Mutating an antibody Fv against SpoVG

The target is the bacterial putative septation protein SpoVG: MQVTEVRIRKVGQDGSKMKAVCSVTFDNVFVVHDIKVVEGERGLFVAMPSRRTPAGEFRDIAHPITSDARQTIQEAILKAYQEME

The starting Fv, with heavy (HC) and light (LC) chains each numbered sequentially: VH: EVKLEESGGGLVQPGGSMKLSCVASGFRSSFYRMNWVRQSPEKGLEWVAEIYIQLNKAVTYYAESVKGRFTISSDKSKRSVYLQMNNLRAEDTGIYFCSLEVNFDNYWGQGTLVTVSS VL: QAVVTQESALTTSPGETVTLTCRSSTGAAIGPDGVNWVQEKPDHLFTGLIGGTSIRNPGVPARFSGSLIGDKAALTITGAQTDDEAIYFCALWLSKQWVFGGGTKLTVL

Modelled complex:
Amino acid sequence: MQVTEVRIRKVGQDGSKMKAVCSVTFDNVFVVHDIKVVEGERGLFVAMPSRRTPAGEFRDIAHPITSDARQTIQEAILKAYQEME
Amino acid sequence: EVKLEESGGGLVQPGGSMKLSCVASGFRSSFYRMNWVRQSPEKGLEWVAEIYIQLNKAVTYYAESVKGRFTISSDKSKRSVYLQMNNLRAEDTGIYFCSLEVNFDNYWGQGTLVTVSS
Amino acid sequence: QAVVTQESALTTSPGETVTLTCRSSTGAAIGPDGVNWVQEKPDHLFTGLIGGTSIRNPGVPARFSGSLIGDKAALTITGAQTDDEAIYFCALWLSKQWVFGGGTKLTVL
């Protein structure tokens, strides 16, 4: 599974924790929307799209299930984000 | 398989200097963090320093107890991190572990012993 | 200075569910990227378990899970095994520093 496209736009004002929203296309055939670049307490990280459950917890609606896939997705997104700056 | 290998520990006198090294292999990310964490009987597990490699940039953080005395640095081409320790004190004695964080996955080395004693 | 508090010791039995907790002495809110759980086994063998609040490290069994409960980070072992007997440390990111707790010694009888 390869990342074949990243579409990314900056969002929010200075001081906002959400820095960008993106979509990622896999193998030219499947896209995931609403992936976010977030400024955490320790710097930027990638958050998968999620939904709030009735219990008030957040649950990812799409997520990688292997560390290799997680790293591949993060690498593509954070490289694209840095190129916008 | 991610592997970490620390080196450079040993015996040093108070006021002396020492440089620790850690080589990390088995990962391919350009966005990763390396940490030094030390363990002693008196203080348990104590974080020392972090370097966050962000493609072509790096950001460093230090524990207050080592600020101004210790310097974390990296050689990205060798996938190595270093801890330069100056003006060492007895309370700096401990086993120093290197750790690697890649997208919330954390890997630990086996540690290198630093003894600060006359 | 903030101190990270963990249970000093817990005892459980094989097959039972046990939850270890971790909090700042000040009750500071825990960010989604500000938790680490690490297992220590004899001869200073450290294995990362959970990063962020709930992300399981590679090779960590599914019986280990992380969560936030109020101002606490929690590590839950669902169906404990004798092999889980170890010391469990948490670290919280507080004021631009990782602060480790004192560790919880888990005994599985």

All structures and binding outcomes described here are computed predictions, not measurements.

1. What does HC D105R + LC R56K do to the starting design? Result: The variant is predicted to bind far worse. In the starting design, HC D105 in CDR-H3 hydrogen-bonds to target S67 and forms a salt bridge with target R70, which LC R56 in CDR-L2 only grazes. The variant cannot be placed reliably on the target. Putting a positive charge opposite an arginine is the likelier cause, although the mutations are not tested separately.

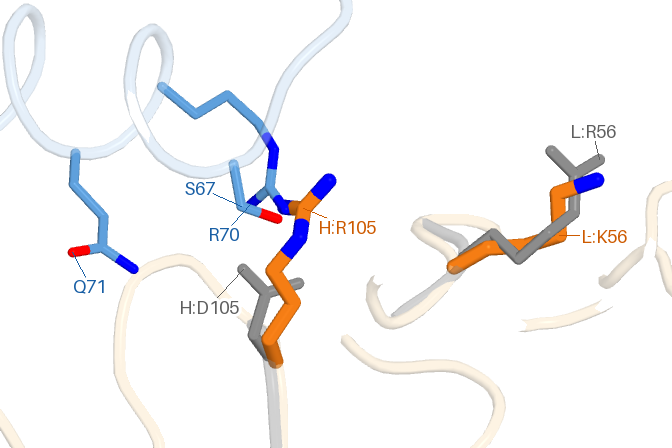
HC D105R + LC R56K laid onto the earlier design's pose, with old side chains in gray, new ones in orange and target S67, R70 and Q71 in blue. These views use one predicted model apiece and draw its polar contacts as dashes; the discussion ignores those that don't recur across predictions.

2. How does replacing two aromatics with leucine, HC Y52L + HC F104L, affect the complex? Result: The pair is predicted to be neutral, and the starting design remains the running best. HC 52 in CDR-H2 loses its hydrogen bond to the target L44 backbone and just brushes target R42, while HC 104 in CDR-H3 leaves target F45. Elsewhere, HC Q54 loses its backbone bond to target Q82, and LC D33 trades bonds to the target backbone for packing against target R42. The contacts do not explain why these losses cost so little.

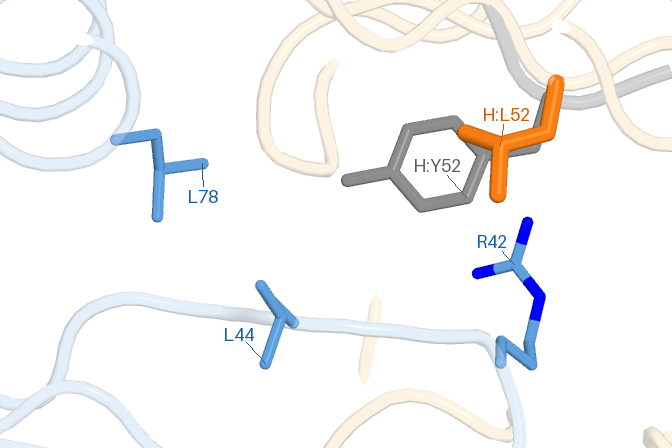
HC Y52L with target R42, L44 and L78.

3. What follows from HC S29N + HC F31Y in CDR-H1? Result: This variant is predicted to bind about as well, and is not kept. HC Y31 lies against target helix residues E75, L78, K79 and Q82 as the phenylalanine does, and adds hydrogen bonds to target E75 and Q82. HC N29, however, gives up the serine's bond to target E75. The gain and loss may cancel.

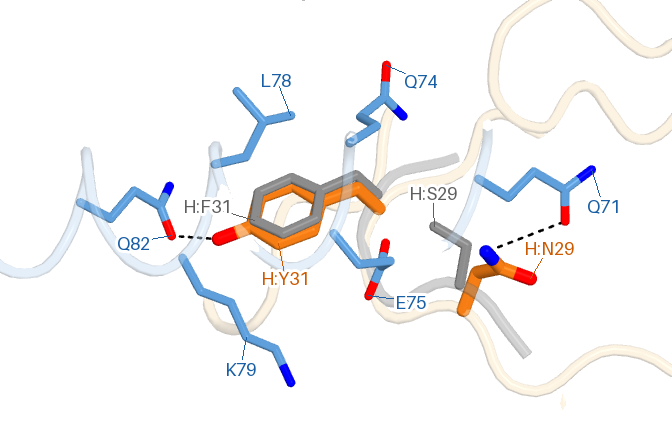
HC S29N + HC F31Y with target Q71, Q74, E75, L78, K79 and Q82.

4. How does LC G31S + LC P32Y in CDR-L1 fare? Result: It is predicted to leave stability about the same, so the running best stands. LC S31 reaches target E41, where glycine has no lasting contact, and LC Y32 rests on target F45 just as proline does. The larger ring seems to offer this hydrophobic spot little more than proline already supplies.

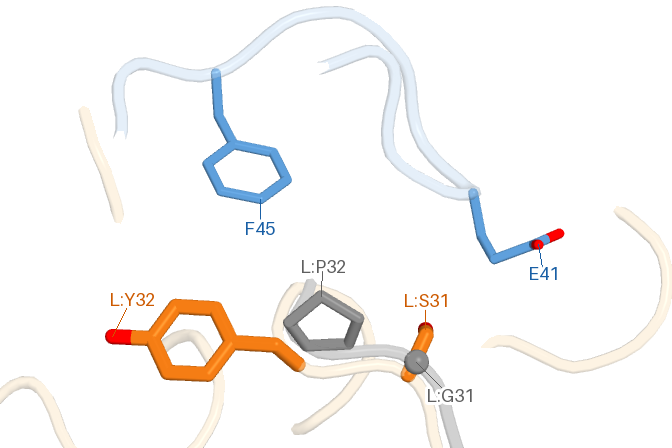
LC G31S + LC P32Y with target E41 and F45.

5. What is the effect of two tryptophans, HC Y52W + LC D33W? Result: They are predicted to stabilize the complex, and the variant becomes the running best. HC 52 exchanges its hydrogen bond to the target L44 backbone for packing against target G43 and L44. LC 33 loses its bonds with target E41 and R42 but stays against target F45. A broad indole plausibly suits the exposed backbone around a glycine, though this trial cannot divide the credit.

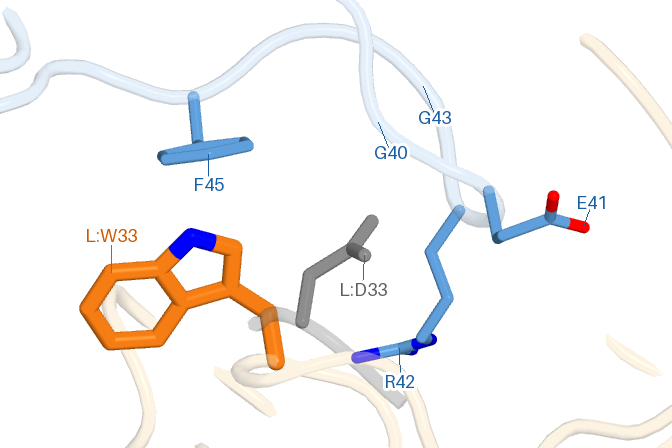
LC D33W with target G40, E41, R42, G43 and F45.

6. What happens with HC W52Y + LC I55E? Result: The variant is predicted to bind worse and is set aside. LC E55 in CDR-L2 forms a salt bridge with target R70, which the isoleucine only skims. Meanwhile HC N103 loses its backbone hydrogen bond to that arginine, and HC Y52 makes only faint contacts in place of the tryptophan's packing on target G43 and L44. The new charge pair apparently does not repay these losses.

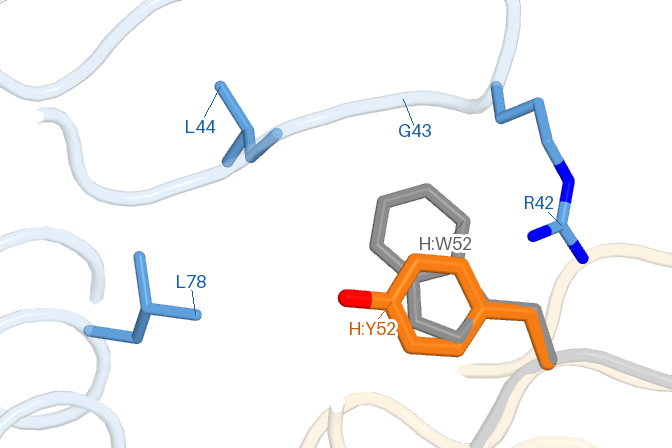
HC W52Y with target R42, G43, L44 and L78.

7. How does HC R28T + LC W33E compare with the running best? Result: The combination is predicted to be neutral and is not carried forward. HC 28 in CDR-H1 has no persistent target contact as either residue. LC E33 gives up the tryptophan's contact with target F45, instead hydrogen-bonding with target E41 and R42 and leaning on the latter. Polar contacts with this loop seem able to substitute for aromatic packing.

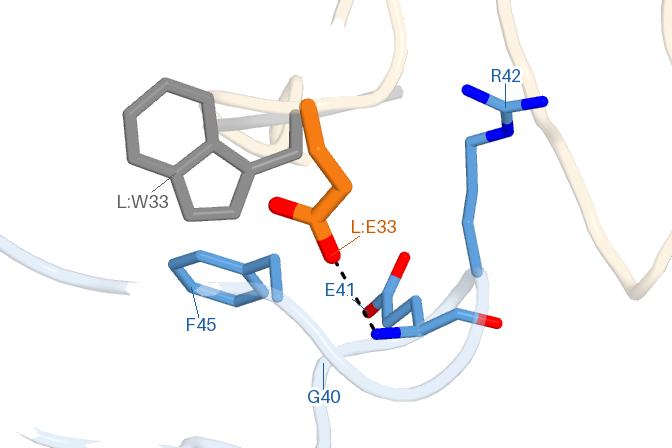
LC W33E with target G40, E41, R42 and F45.

8. What does HC F104L + LC P58T do? Result: It is predicted to destabilize the complex severely, and is dropped. In the running best, HC F104 only grazes target R70, as LC P58 in CDR-L2 does target S67. The variant has no dependable pose, and such light contacts do not explain the loss. Since HC F104L is tolerated in trial 2, albeit in another background, suspicion falls on removing the proline, which may hold its loop in shape.

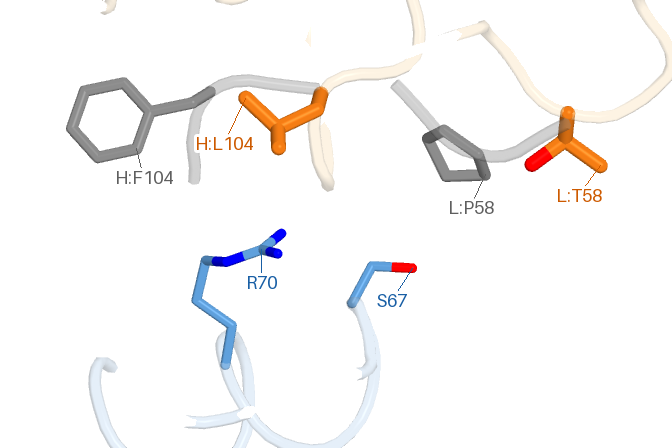
HC F104L + LC P58T with target S67 and R70.

9. How does the design respond to HC W52F + HC N103D? Result: The pair is predicted to be deleterious, leaving the running best unchanged. HC F52 loses the packing on target G43 and L44 and scarcely reaches target R42. In CDR-H3, HC D103 gains a salt bridge with target R70 but loses the asparagine's hydrogen bonds there and its contact with target Q74. As in trial 6, a smaller ring accompanies a new acid, so either could be responsible.

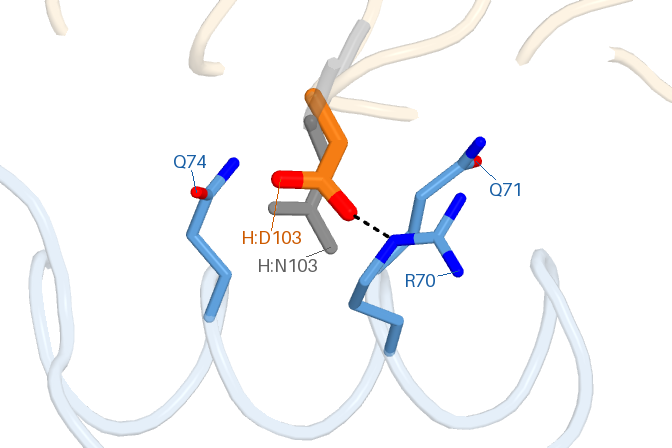
HC N103D with target R70, Q71 and Q74.

10. What comes of HC F31Y + HC D105L? Result: This variant is predicted to bind far worse and is discarded. No trustworthy pose emerges, so its contacts are unknown. HC F31 lies along the target helix, where trial 3 suggests that tyrosine also fits. Leucine at HC 105 can reproduce neither the hydrogen bond to target S67 nor the salt bridge with target R70, making the missing aspartate the probable cause.

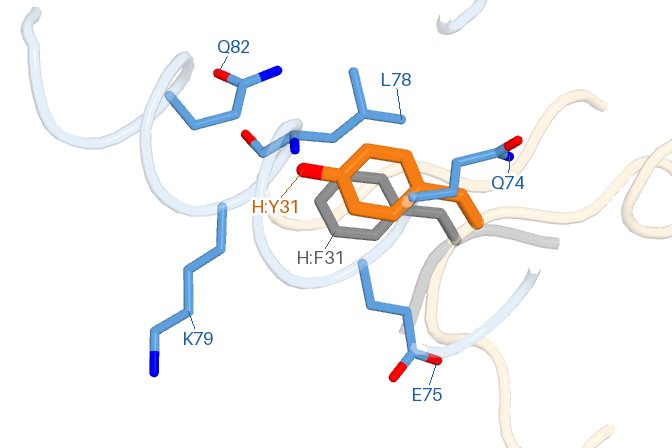
HC F31Y with target Q74, E75, L78, K79 and Q82.

11. What is the outcome of HC F27Q + LC P58S? Result: These mutations are predicted to destabilize the complex, and neither is kept. HC 27 in CDR-H1 has no stable target contact before or after. The Fv adopts a different pose, with LC 58 brushing target R9 instead of target S67. Either original residue may support the shape of the binding loops, and for the proline this would agree with trial 8.

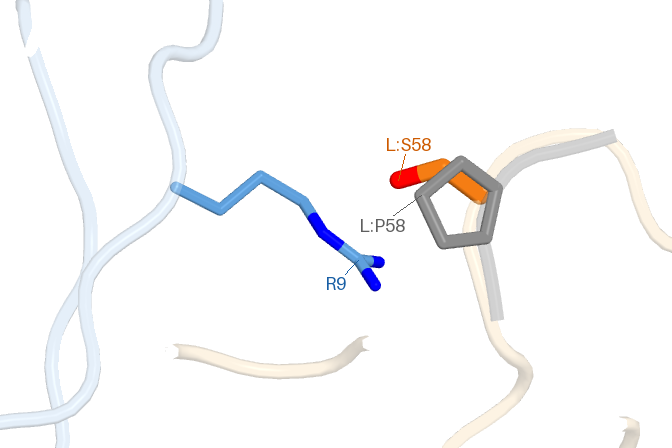
LC P58S with target R9, the old binder laid onto the new pose.

12. How does LC R56Y + LC W98T perform? Result: It is predicted to be strongly deleterious and is not retained. Beforehand, LC R56 hardly meets target R70, whereas LC W98 in CDR-L3 presses against target R42. Afterwards, no reliable pose is found. Threonine cannot offer an arginine the same flat aromatic face, which may explain the loss, though the new tyrosine could also contribute.

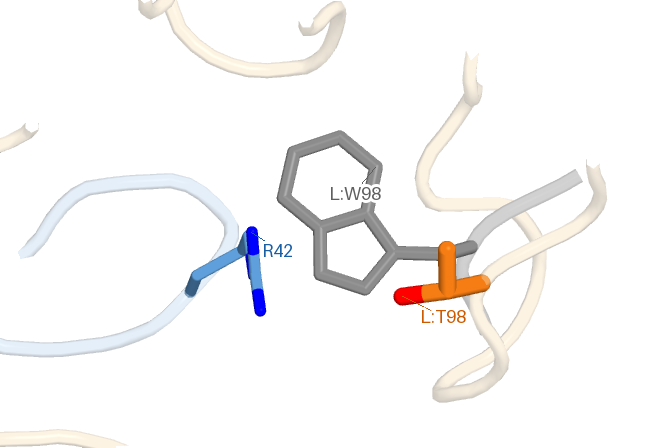
LC W98T with target R42.

13. What do two lysines, HC R28K + HC N56K, bring? Result: The variant is predicted to bind better and becomes the running best. HC 28 still makes no lasting contact, while HC K56 in CDR-H2 now lightly touches target Q82 and E85. Nearby, HC Q54 bonds to target Q82 through its side chain instead of its backbone, HC L55 gains a backbone bond to the same glutamine, and HC K57 loses a salt bridge with target E85. The benefit may come indirectly from this rearrangement.

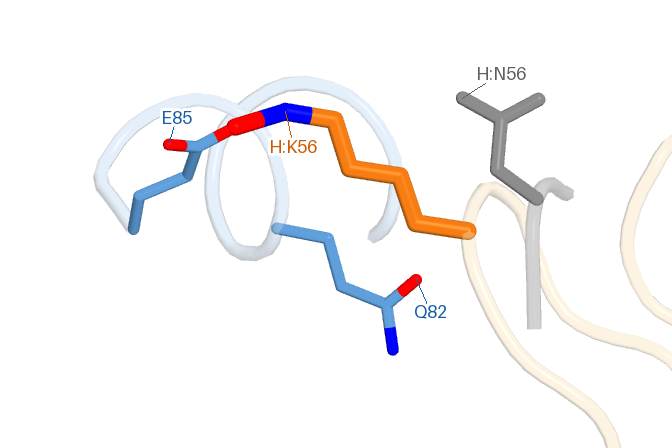
HC N56K with target Q82 and E85.

14. Where does LC G31S + LC W33E leave the design? Result: It is predicted to bind about equally well, so the running best stays. LC S31 settles against target E41, which glycine only skims. LC E33 leaves target F45 to hydrogen-bond with the target E41 backbone and lie against target R42. As in trials 4 and 7, CDR-L1 appears to have several comparable ways of meeting this surface.

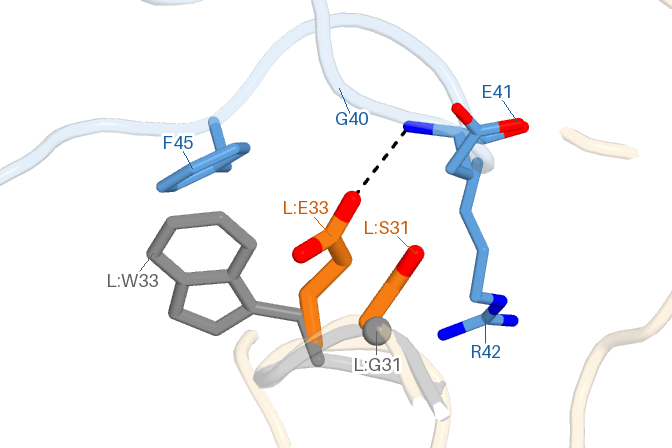
LC G31S + LC W33E with target G40, E41, R42 and F45.

15. What is the effect of HC R33H + HC N103S + LC W33E? Result: Together they are predicted to be beneficial, and all three enter the running best. In CDR-H1, HC H33 removes a positive charge from beside target R42 and adds a hydrogen bond to its side chain. HC S103 keeps a backbone bond to target R70 and now bonds to the side chains of target R70 and Q74. LC E33 retains contact with target F45, extends to target G40 and R42, and bonds to the target E41 backbone. HC Q54 and HC L55 lose their bonds to target Q82. Because LC W33E appears in two neutral trials, relieved repulsion and the serine's bonding are the likelier contributors, but neither is isolated.

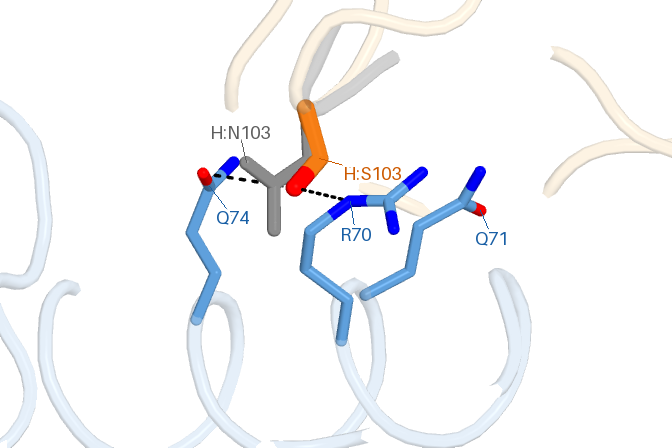
HC N103S with target R70, Q71 and Q74.

16. What happens on restoring three starting residues with HC H33R + HC W52Y + HC K56N? Result: The reversions are predicted to destabilize the complex and are not kept. HC R33 again puts a positive charge beside target R42. HC Y52 swaps packing on target R42 and G43 for a bond to the target L44 backbone. HC N56 loses the salt bridge that lysine makes with target E85 in the running best, and only grazes target Q82. Any of these could contribute.

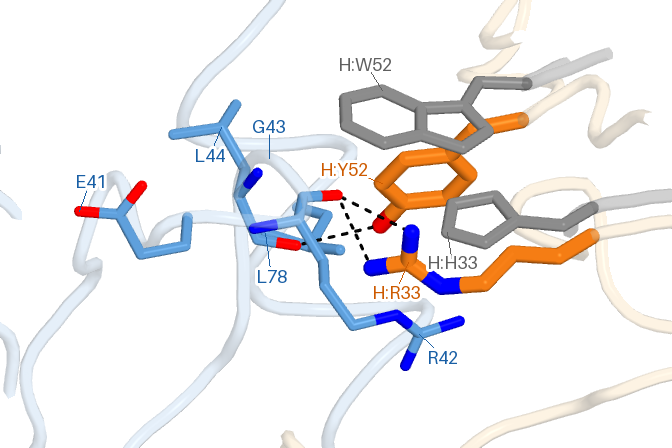
HC H33R + HC W52Y with target E41, R42, G43, L44 and L78.

17. How does HC F104W + LC G31S fare? Result: The pair is predicted to bind better and gives a new running best. HC W104 reaches target F45 and LC S31 rests on target E41, where neither predecessor holds a steady contact. LC E33 lets go of target F45, while HC Q54 and HC L55 regain their bonds to target Q82. LC G31S appears in neutral trials 4 and 14, so the larger ring's aromatic packing is a plausible explanation, though it is not tested alone.

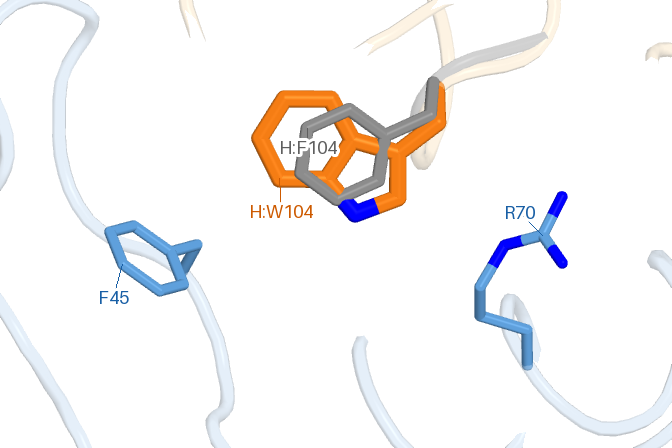
HC F104W with target F45 and R70.

The overall best is the design from trial 17, which is predicted to bind far better than the start and has a confidently modelled interface. It carries HC R28K + HC R33H + HC Y52W + HC N56K + HC N103S + HC F104W + LC G31S + LC D33E.

Its sequence: VH: EVKLEESGGGLVQPGGSMKLSCVASGFKSSFYHMNWVRQSPEKGLEWVAEIWIQLKKAVTYYAESVKGRFTISSDKSKRSVYLQMNNLRAEDTGIYFCSLEVSWDNYWGQGTLVTVSS VL: QAVVTQESALTTSPGETVTLTCRSSTGAAISPEGVNWVQEKPDHLFTGLIGGTSIRNPGVPARFSGSLIGDKAALTITGAQTDDEAIYFCALWLSKQWVFGGGTKLTVL

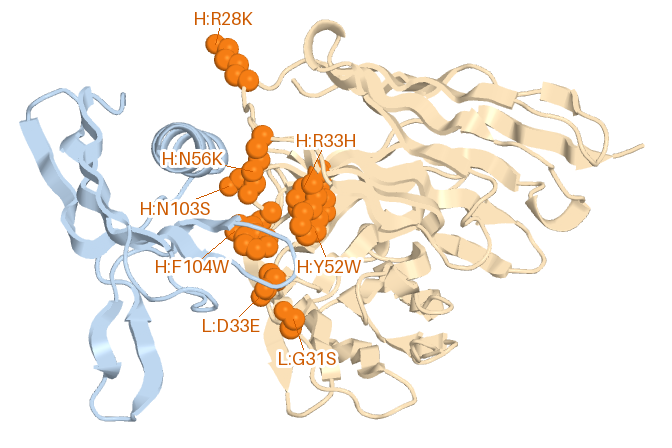
The whole final complex, with the target in pale blue, the binder in pale orange and side chains that differ from the start as orange spheres.

Around target loop residue R42, the predictions favor acids and broad aromatic faces. HC E50 and HC E101, neither of them varied, supply salt bridges, while HC W52, LC W93 and LC W98 supply packing. Histidine appears to suit HC 33 better than arginine. Nearby, tryptophan at HC 104 covers target F45, and LC 33 accepts either glutamate or tryptophan.

Along the target's helical surface, the predictions favor aspartate at HC 105 for target S67 and R70, and a small, uncharged hydrogen-bonding residue at HC 103. HC S29 and HC S30 bond to target E75, an aromatic ring at HC 31 lies over target L78 and K79, and HC Q54, HC L55 and HC K56 gather around target Q82.

The predictions argue against losing the acid at HC 105, shrinking the tryptophans at HC 52 or LC 98, replacing the proline at LC 58, or placing positive charge beside the target's arginines. Extra salt bridges to target R70 bring no net predicted gain in variants that also lose packing and hydrogen bonds. Since every trial combines mutations, each of these single-position preferences remains an inference.